Our target was the phage ABA sandwich domain-containing protein from Brucella.

Target sequence: MTTICRSDLITRLSKLDAPDREVDAEIMSLFYVRGKRHIGAYMENDFGIDEPVDSDVWIDPKTDRWVSTSAHCFTASVEAAIALAERELPGWHWQVDKCGAVLRSGHALFSTDHSTPAIALCIALLRAKEASHAD

Starting binder: NPFEVTSEELEDGFQFIDELFENRSDDGDAPLVKAFIRTFKRVVNQPSISDSERSQLKEIIRELQ

Folding the sequences together gives this model.
């Protein structure tokens, strides 16, 4: 997967008029790690013996536990976008409606207009994370 | 010797199936879905599986066939 900077991803999100699975994977890669885990799948080998198989999964680097086999549907699901915002900006207030999204905490405010609420919240989140990147 | 899986493997399998039902349009999982169906069919009637787990496995197998 080619690494993309947050500002390029924000630009891509702003231009979307529909959910996009490639963009979902790019968002996922900013916060999760792709890896291999045995998650309980077995396959029969050529000799009729069941062997455990590893699966390509997304891993939460904070817990080292797998979360999913595919990227979450951040651009299609408001619930998925909210969950990511709550994970990455704990204690922040969020608001979404059909016109856009807002993320706020104290003096910080990130407001995005977009006809797709999930995409609006994704943009607001990425902008908030970009602003906090400086140390 | 009977084929057995751990409780953690069952929990992981159920997690994958929950994800699958939430993300039905993802094409990349077809071989993995087949592997889990086979695994679930192999373990569903084993005595080590709880009544609750067995009922859940039967429902999953029915829905994915």
């Amino acid at each position: 997967m080619t690494t993309i900077c947050r500002s390029d991803l924000i630009t891509r999100l702003s231009k979307l008029d529909a959910p996009d699975r490639e963009v979902d994977a790019e968002i996922m890669s900013l916060f999760y790690v792709r890896g291999k885990r045995h998650i309980g799948a077995y396959m029969e080998n050529d000799f009729g013996i069941d062997e455990p198989v590893d699966s390509d999964v997304w891993i939460d680097p904070k817990t080292d536990r797998w979360v999913s086999t595919s990227a979450h549907c951040f651009t299609a699901s408001v619930e998925a976008a909210i969950a990511l915002a709550e994970r990455e900006l704990p204690g922040w207030h969020w608001q979404v409606d059909k016109c856009g999204a807002v993320l706020r905490s104290g003096h910080a405010l990130f407001s995005t207009d977009h006809s797709t609420p999930a995409i609006a919240l994704c943009i607001a989140l990425l902008r908030a994370k970009e602003a906090s990147h400086a140390d | 010797n009977p084929f057995e899986v751990t409780s953690e493997e069952l929990e992981d399998g159920f997690q994958f199936i929950d994800e699958l039902f939430e993300n039905r349009s993802d094409d990349g999982d077809a071989p993995l879905v087949k592997a889990f169906i086979r695994t679930f069919k192999r373990v569903v009637n084993q005595p080590s599986i709880s009544d609750s787990e067995r009922s859940q496995l039967k429902e999953i197998i029915r829905e994915l066939q």

Every structure and binding outcome here was computed, and none was measured in an assay.

## Candidate 1: D12N+E19N

We began in the binder's first helix. Asp12 touched the target's Ile39 and Trp66, while Glu19 lay against target Ser68 and hydrogen-bonded to Thr69 and Ser70.

The variant showed greatly reduced predicted binding. Asn12 kept its contacts, but Asn19 lost the bonds to Thr69 and Ser70, perhaps for lack of reach and charge. The starting design remained our template, the best so far.

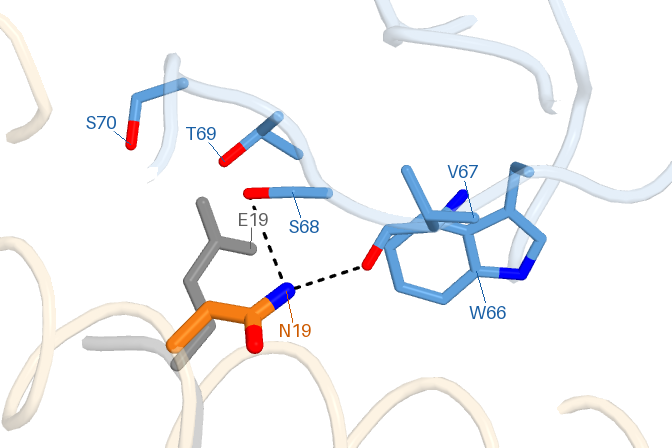
E19N beside target Trp66, Val67, Ser68, Thr69 and Ser70, with the old side chain gray, the new one orange and target residues blue. Throughout, dashed lines are the polar contacts of just the one model drawn; the description keeps to bonds found in a majority of the models.

## Candidate 2: F3Y+E9R

The binder's Phe3 rested on target Tyr42 and Asp50, and Glu9 hydrogen-bonded to target His38 and Tyr42.

These swaps were expected to weaken the complex severely, and no reliable pose emerged. Arginine cannot accept hydrogen bonds as glutamate does, which may have mattered.

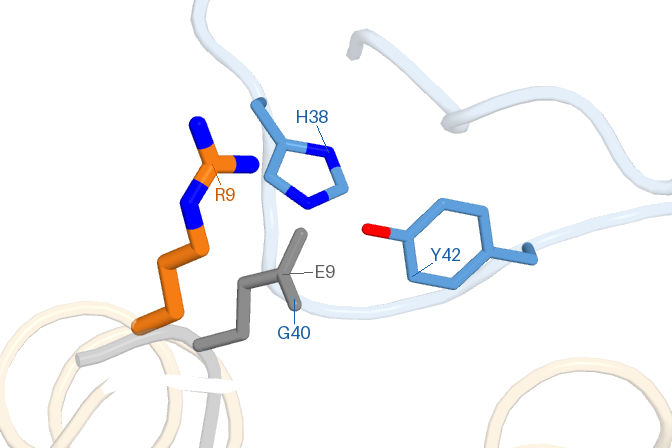
E9R with target His38, Gly40 and Tyr42.

## Candidate 3: E9D+L32Y

Here Glu9, partner to target His38 and Tyr42, changed alongside Leu32, which leaned on target Ser55 from the second helix.

The prediction: probably a much worse binder, with its placement unresolved. Keeping the negative charge was not enough. Aspartate may have been too short, or tyrosine too bulky.

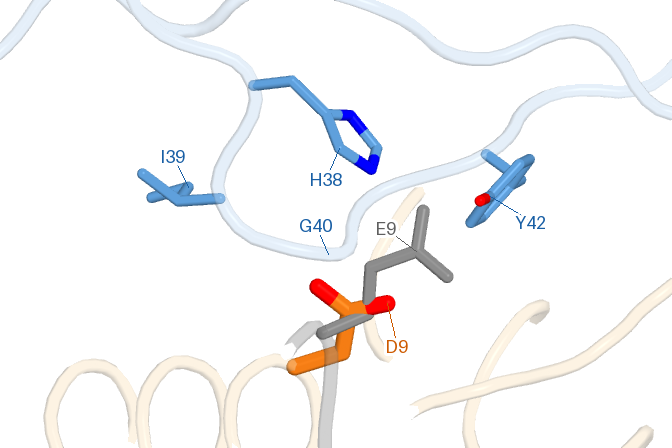
E9D with target His38, Ile39, Gly40 and Tyr42.

## Candidate 4: D29N+A35K

The binder's loop residue Asp29 hydrogen-bonded to target Thr69, and Ala35 grazed target Ala41, Tyr42 and Met43.

This variant showed far poorer computed binding and no dependable pose. Lysine may have crowded alanine's small space, though losing the aspartate's charge could also have hurt.

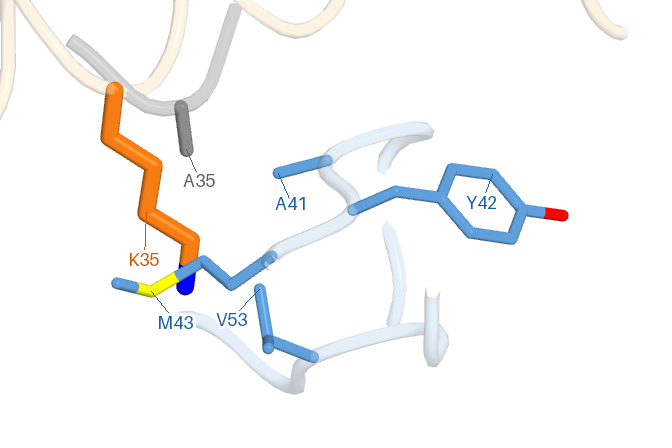
A35K, laid onto the earlier design's pose, with target Ala41, Tyr42, Met43 and Val53.

## Candidate 5: Q15I+F16S

Gln15 lay on the target's Trp66 and hydrogen-bonded to its Val67 backbone. Next door, Phe16 touched target Thr69.

The pair was expected to weaken the complex sharply, leaving the pose uncertain. Isoleucine's side chain cannot hydrogen-bond and serine offers little packing surface, so either could have been responsible.

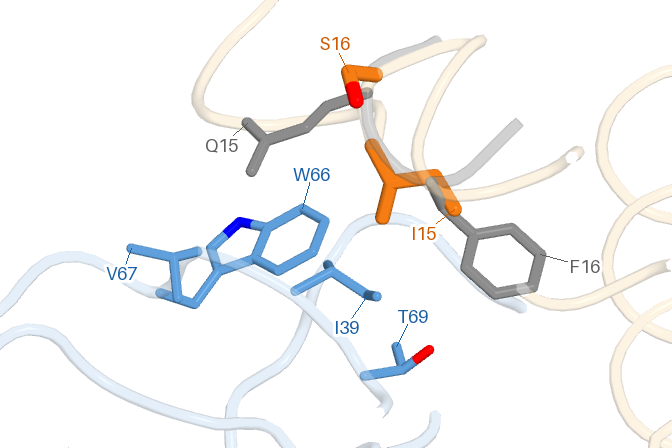
Q15I+F16S, laid onto the earlier design's pose, with target Ile39, Trp66, Val67 and Thr69.

## Candidate 6: E8Q+E53Q

Neither Glu8 in the first helix nor Glu53 in the third had a lasting contact with the target.

The prediction: probably a better binder. Gln8 now met target Arg65, while Gln53 stayed clear. Binder Gly13 gained a backbone hydrogen bond to target Ile39, and Phe16 reached Ile39 and Ser55, although some other contacts disappeared. Altered seating or reduced negative charge might explain the gain. Both swaps entered the template.

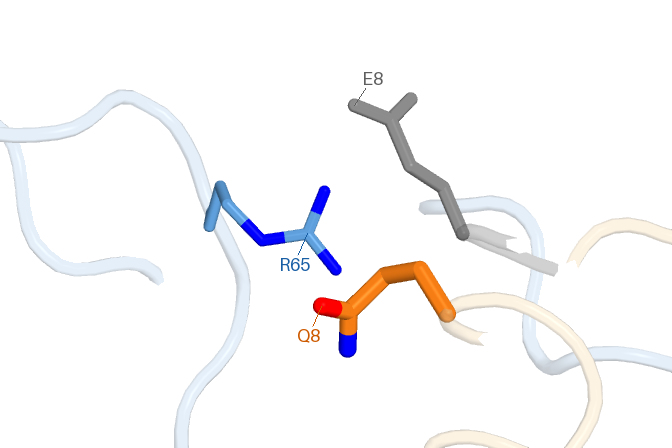
E8Q beside target Arg65.

## Candidate 7: E9K+Q15Y

In the new template, Glu9 still bonded to target His38 and Tyr42, and Gln15 to the target's Val67 backbone.

The variant showed drastically reduced predicted binding, with no trustworthy pose. Disrupting hydrogen bonds at both sites was a plausible cause.

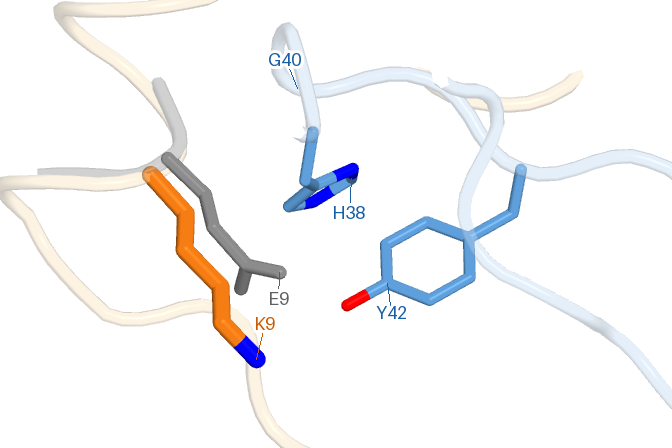
E9K, laid onto the earlier design's pose, with target His38, Gly40 and Tyr42.

## Candidate 8: P31F+R42K

In the second helix, Pro31 only brushed target Met43, and Arg42 formed a salt bridge with target Asp50.

These swaps were expected to strengthen the complex. Phe31 settled against target Met43 and Val53, Lys42 preserved the bridge, and binder Lys34 also reached Met43. Covering that hydrophobic patch seemed the likely benefit, though neither swap was tried alone. Both joined the template.

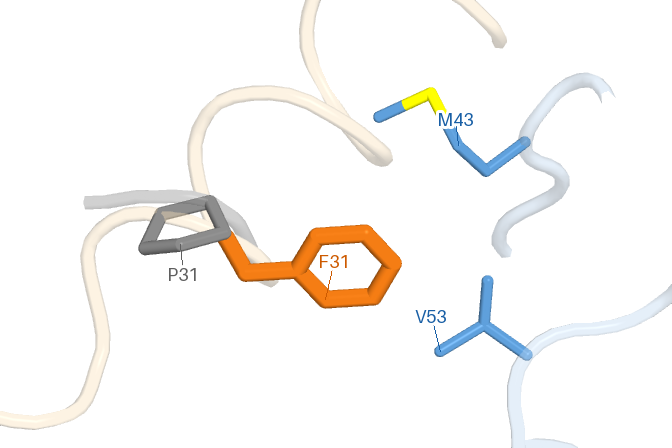
P31F with target Met43 and Val53.

## Candidate 9: S7E+R38S

The binder's Ser7 had no regular partner, whereas its Arg38 formed salt bridges with target Glu44 and Asp50.

The prediction: probably a neutral change. Glu7 made no steady contact and Ser38 merely skimmed target Tyr42, but binder Lys42 picked up Glu44, perhaps compensating. We kept the template.

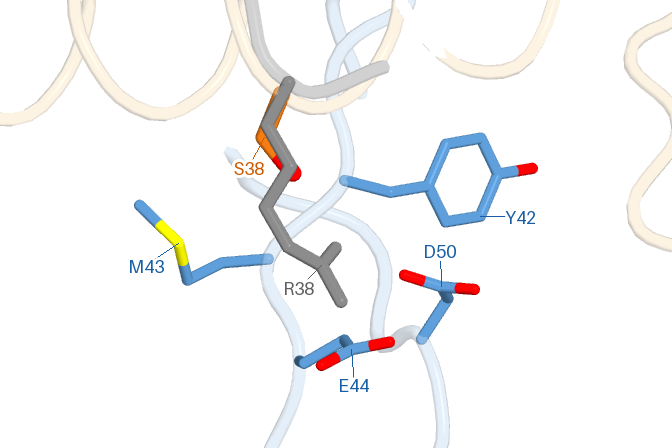
R38S with target Tyr42, Met43, Glu44 and Asp50.

## Candidate 10: L32H+E59R

By now Leu32 only lightly touched target Ile39, Val53 and Ser55. Glu59, in the third helix, had no steady contact.

The variant showed much weaker modelled binding. His32 pressed on Val53 and Ser55 and bonded to the target's Asp54 backbone, while Arg59 found no partner. Binder Gln8 lost Arg65 and Gly13 lost its bond to Ile39, suggesting that the first helix had shifted.

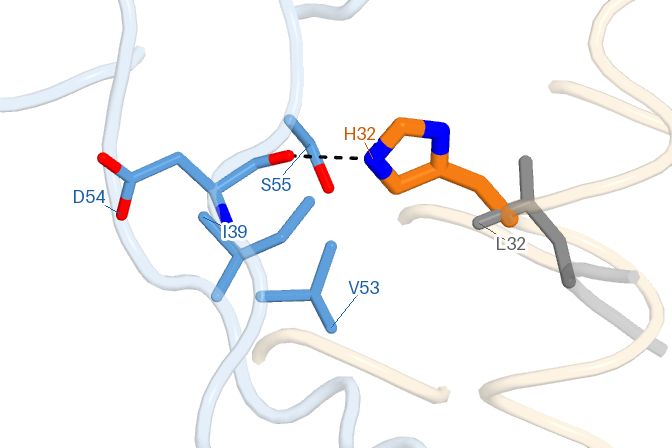
L32H with target Ile39, Val53, Asp54 and Ser55.

## Candidate 11: L32H+S52A

The same swap of Leu32, near target Ser55, came with one at Ser52, a third-helix residue without steady target contact.

This pair was expected to weaken the complex. His32 hydrogen-bonded to Ser55 and Ala52 stayed uninvolved, but the Gln8 and Gly13 contacts vanished again. A local bond apparently came at the expense of fit elsewhere.

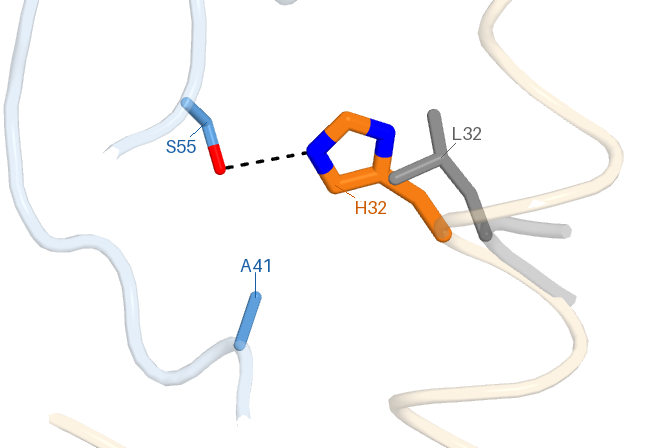
L32H, with the old binder laid onto the new pose, beside target Ala41 and Ser55.

## Candidate 12: F3L+L32F

Phe3, in the binder's opening loop, lay on target Tyr42 and Asp50, while Leu32 sat loosely by target Val53 and Ser55.

The prediction: probably a worse binder. Leu3 retained both partners, and Phe32 packed against target Val53, Asp54 and Ser55. Yet the Gln8 and Gly13 contacts went, as did binder Asp12's salt bridge to Arg65. Even a nonpolar ring seemed to unsettle the fit.

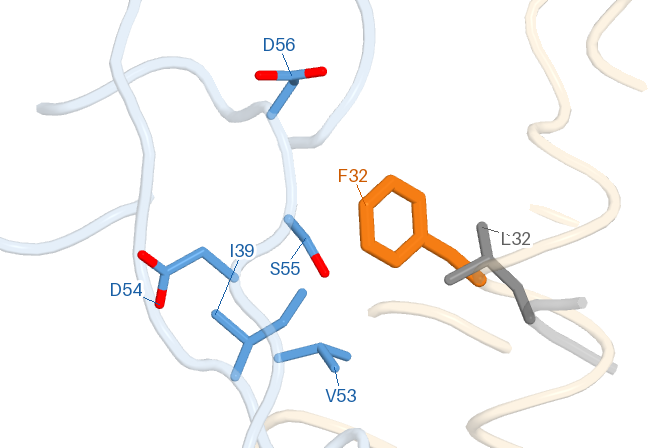
L32F with target Ile39, Val53, Asp54, Ser55 and Asp56.

## Candidate 13: L32H+S50T

This time the swap of Leu32, beside target Ser55, was paired with one at the binder's Ser50, a loop residue with no lasting target contact.

The variant showed reduced predicted binding. Thr50 remained uninvolved, His32 bonded to Ser55, and the Gln8 and Gly13 contacts were lost once more. Recurring with different companion swaps, that pattern pointed to the histidine.

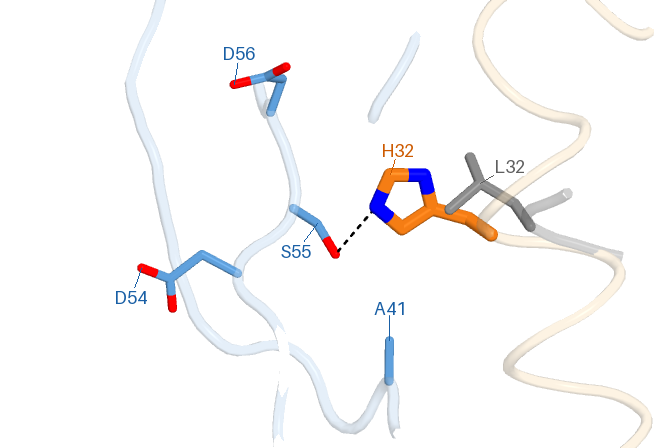
L32H, with the old binder laid onto the new pose, beside target Ala41, Asp54, Ser55 and Asp56.

## Candidate 14: F16I+E19K

Phe16 nestled among target Ile39, Ser55, Trp66 and Thr69, and Glu19 hydrogen-bonded to Thr69.

The swaps were expected to weaken the complex greatly, and no convincing pose appeared. Isoleucine may not have filled the ring's space, and lysine, like asparagine earlier, probably could not reproduce glutamate's bonds.

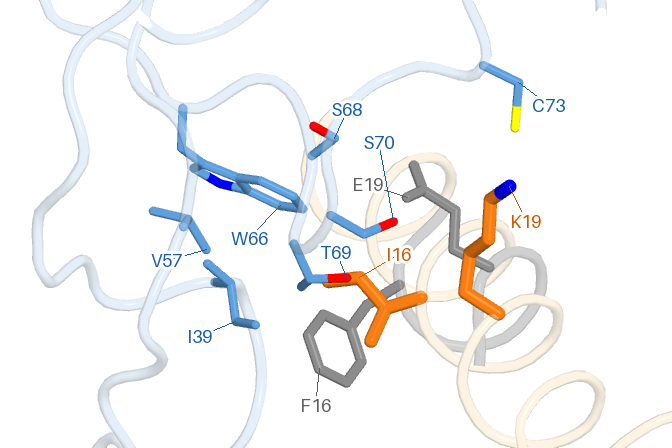
F16I+E19K with target Ile39, Val57, Trp66, Ser68, Thr69, Ser70 and Cys73.

## Candidate 15: E9L+F36Y

Glu9 held target His38 and Tyr42, while Phe36, in the second helix, covered target Ile39, Gly40 and Ala41.

The prediction: probably a far worse binder. Tyr36 kept that packing and added a bond to the Ile39 backbone, but Leu9 only grazed Gly40. Losing Glu9's hydrogen bonds was the likelier cause, since every candidate replacing it had fared badly.

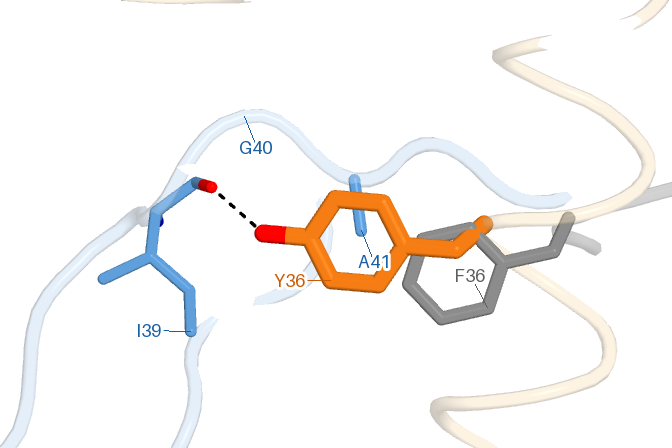
F36Y with target Ile39, Gly40 and Ala41.

## Candidate 16: F16N+T39K

Phe16 sat between target Ile39, Ser55, Trp66 and Thr69. The binder's Thr39 touched target Ala41 and hydrogen-bonded to the Tyr42 backbone.

The variant showed greatly reduced computed binding and no settled pose. Asparagine probably lacked the ring's packing surface, and lysine may have been too long for threonine's place.

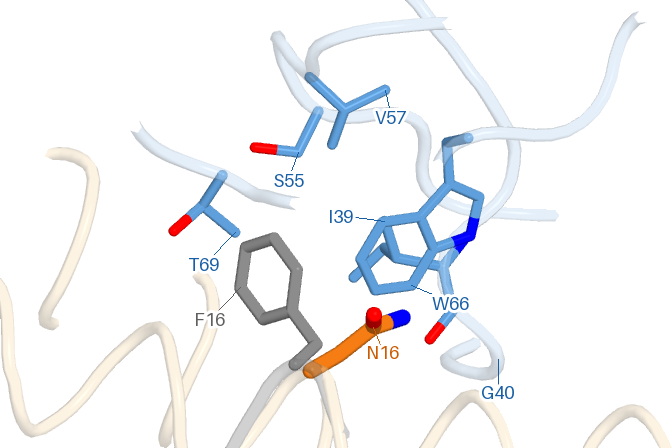
F16N, laid onto the earlier design's pose, with target Ile39, Gly40, Ser55, Val57, Trp66 and Thr69.

## What this target wanted

The best design was candidate 8, carrying E8Q+P31F+R42K+E53Q. It had a confidently modelled interface and was predicted to bind better than the start.

Final binder: NPFEVTSQELEDGFQFIDELFENRSDDGDAFLVKAFIRTFKKVVNQPSISDSQRSQLKEIIRELQ

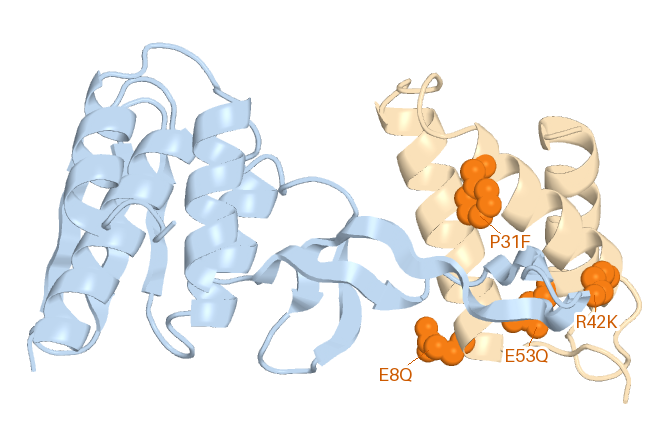
The whole final complex, with the target pale blue, the binder pale orange and side chains that differ from the start as orange spheres.

Because swaps came in pairs, lessons about single positions remained inferences. In the binder's first helix, the predictions favored Glu9 for target His38 and Tyr42, Gln15 for the Val67 backbone, Glu19 for Thr69, and an aromatic Phe16 between Ile39 and Trp66. They also favored arrangements with Gln8 and Asp12 against target Arg65 and Gly13 bonded to Ile39.

In the second helix, they favored hydrophobic rings at 31, over target Met43 and Val53, and at 36, over Ile39 to Ala41. The best design also kept a compact Thr39 at the target's Tyr42 backbone and positive charge facing Glu44 and Asp50, though binder Arg38 appeared dispensable with Lys42 present.

The predictions argued against replacing Glu9, Gln15, Phe16 or Glu19, against rings at 32 and, more tentatively, against lysine at 35 or 39. Extra local contacts did not pay when the rest of the interface lost its fit.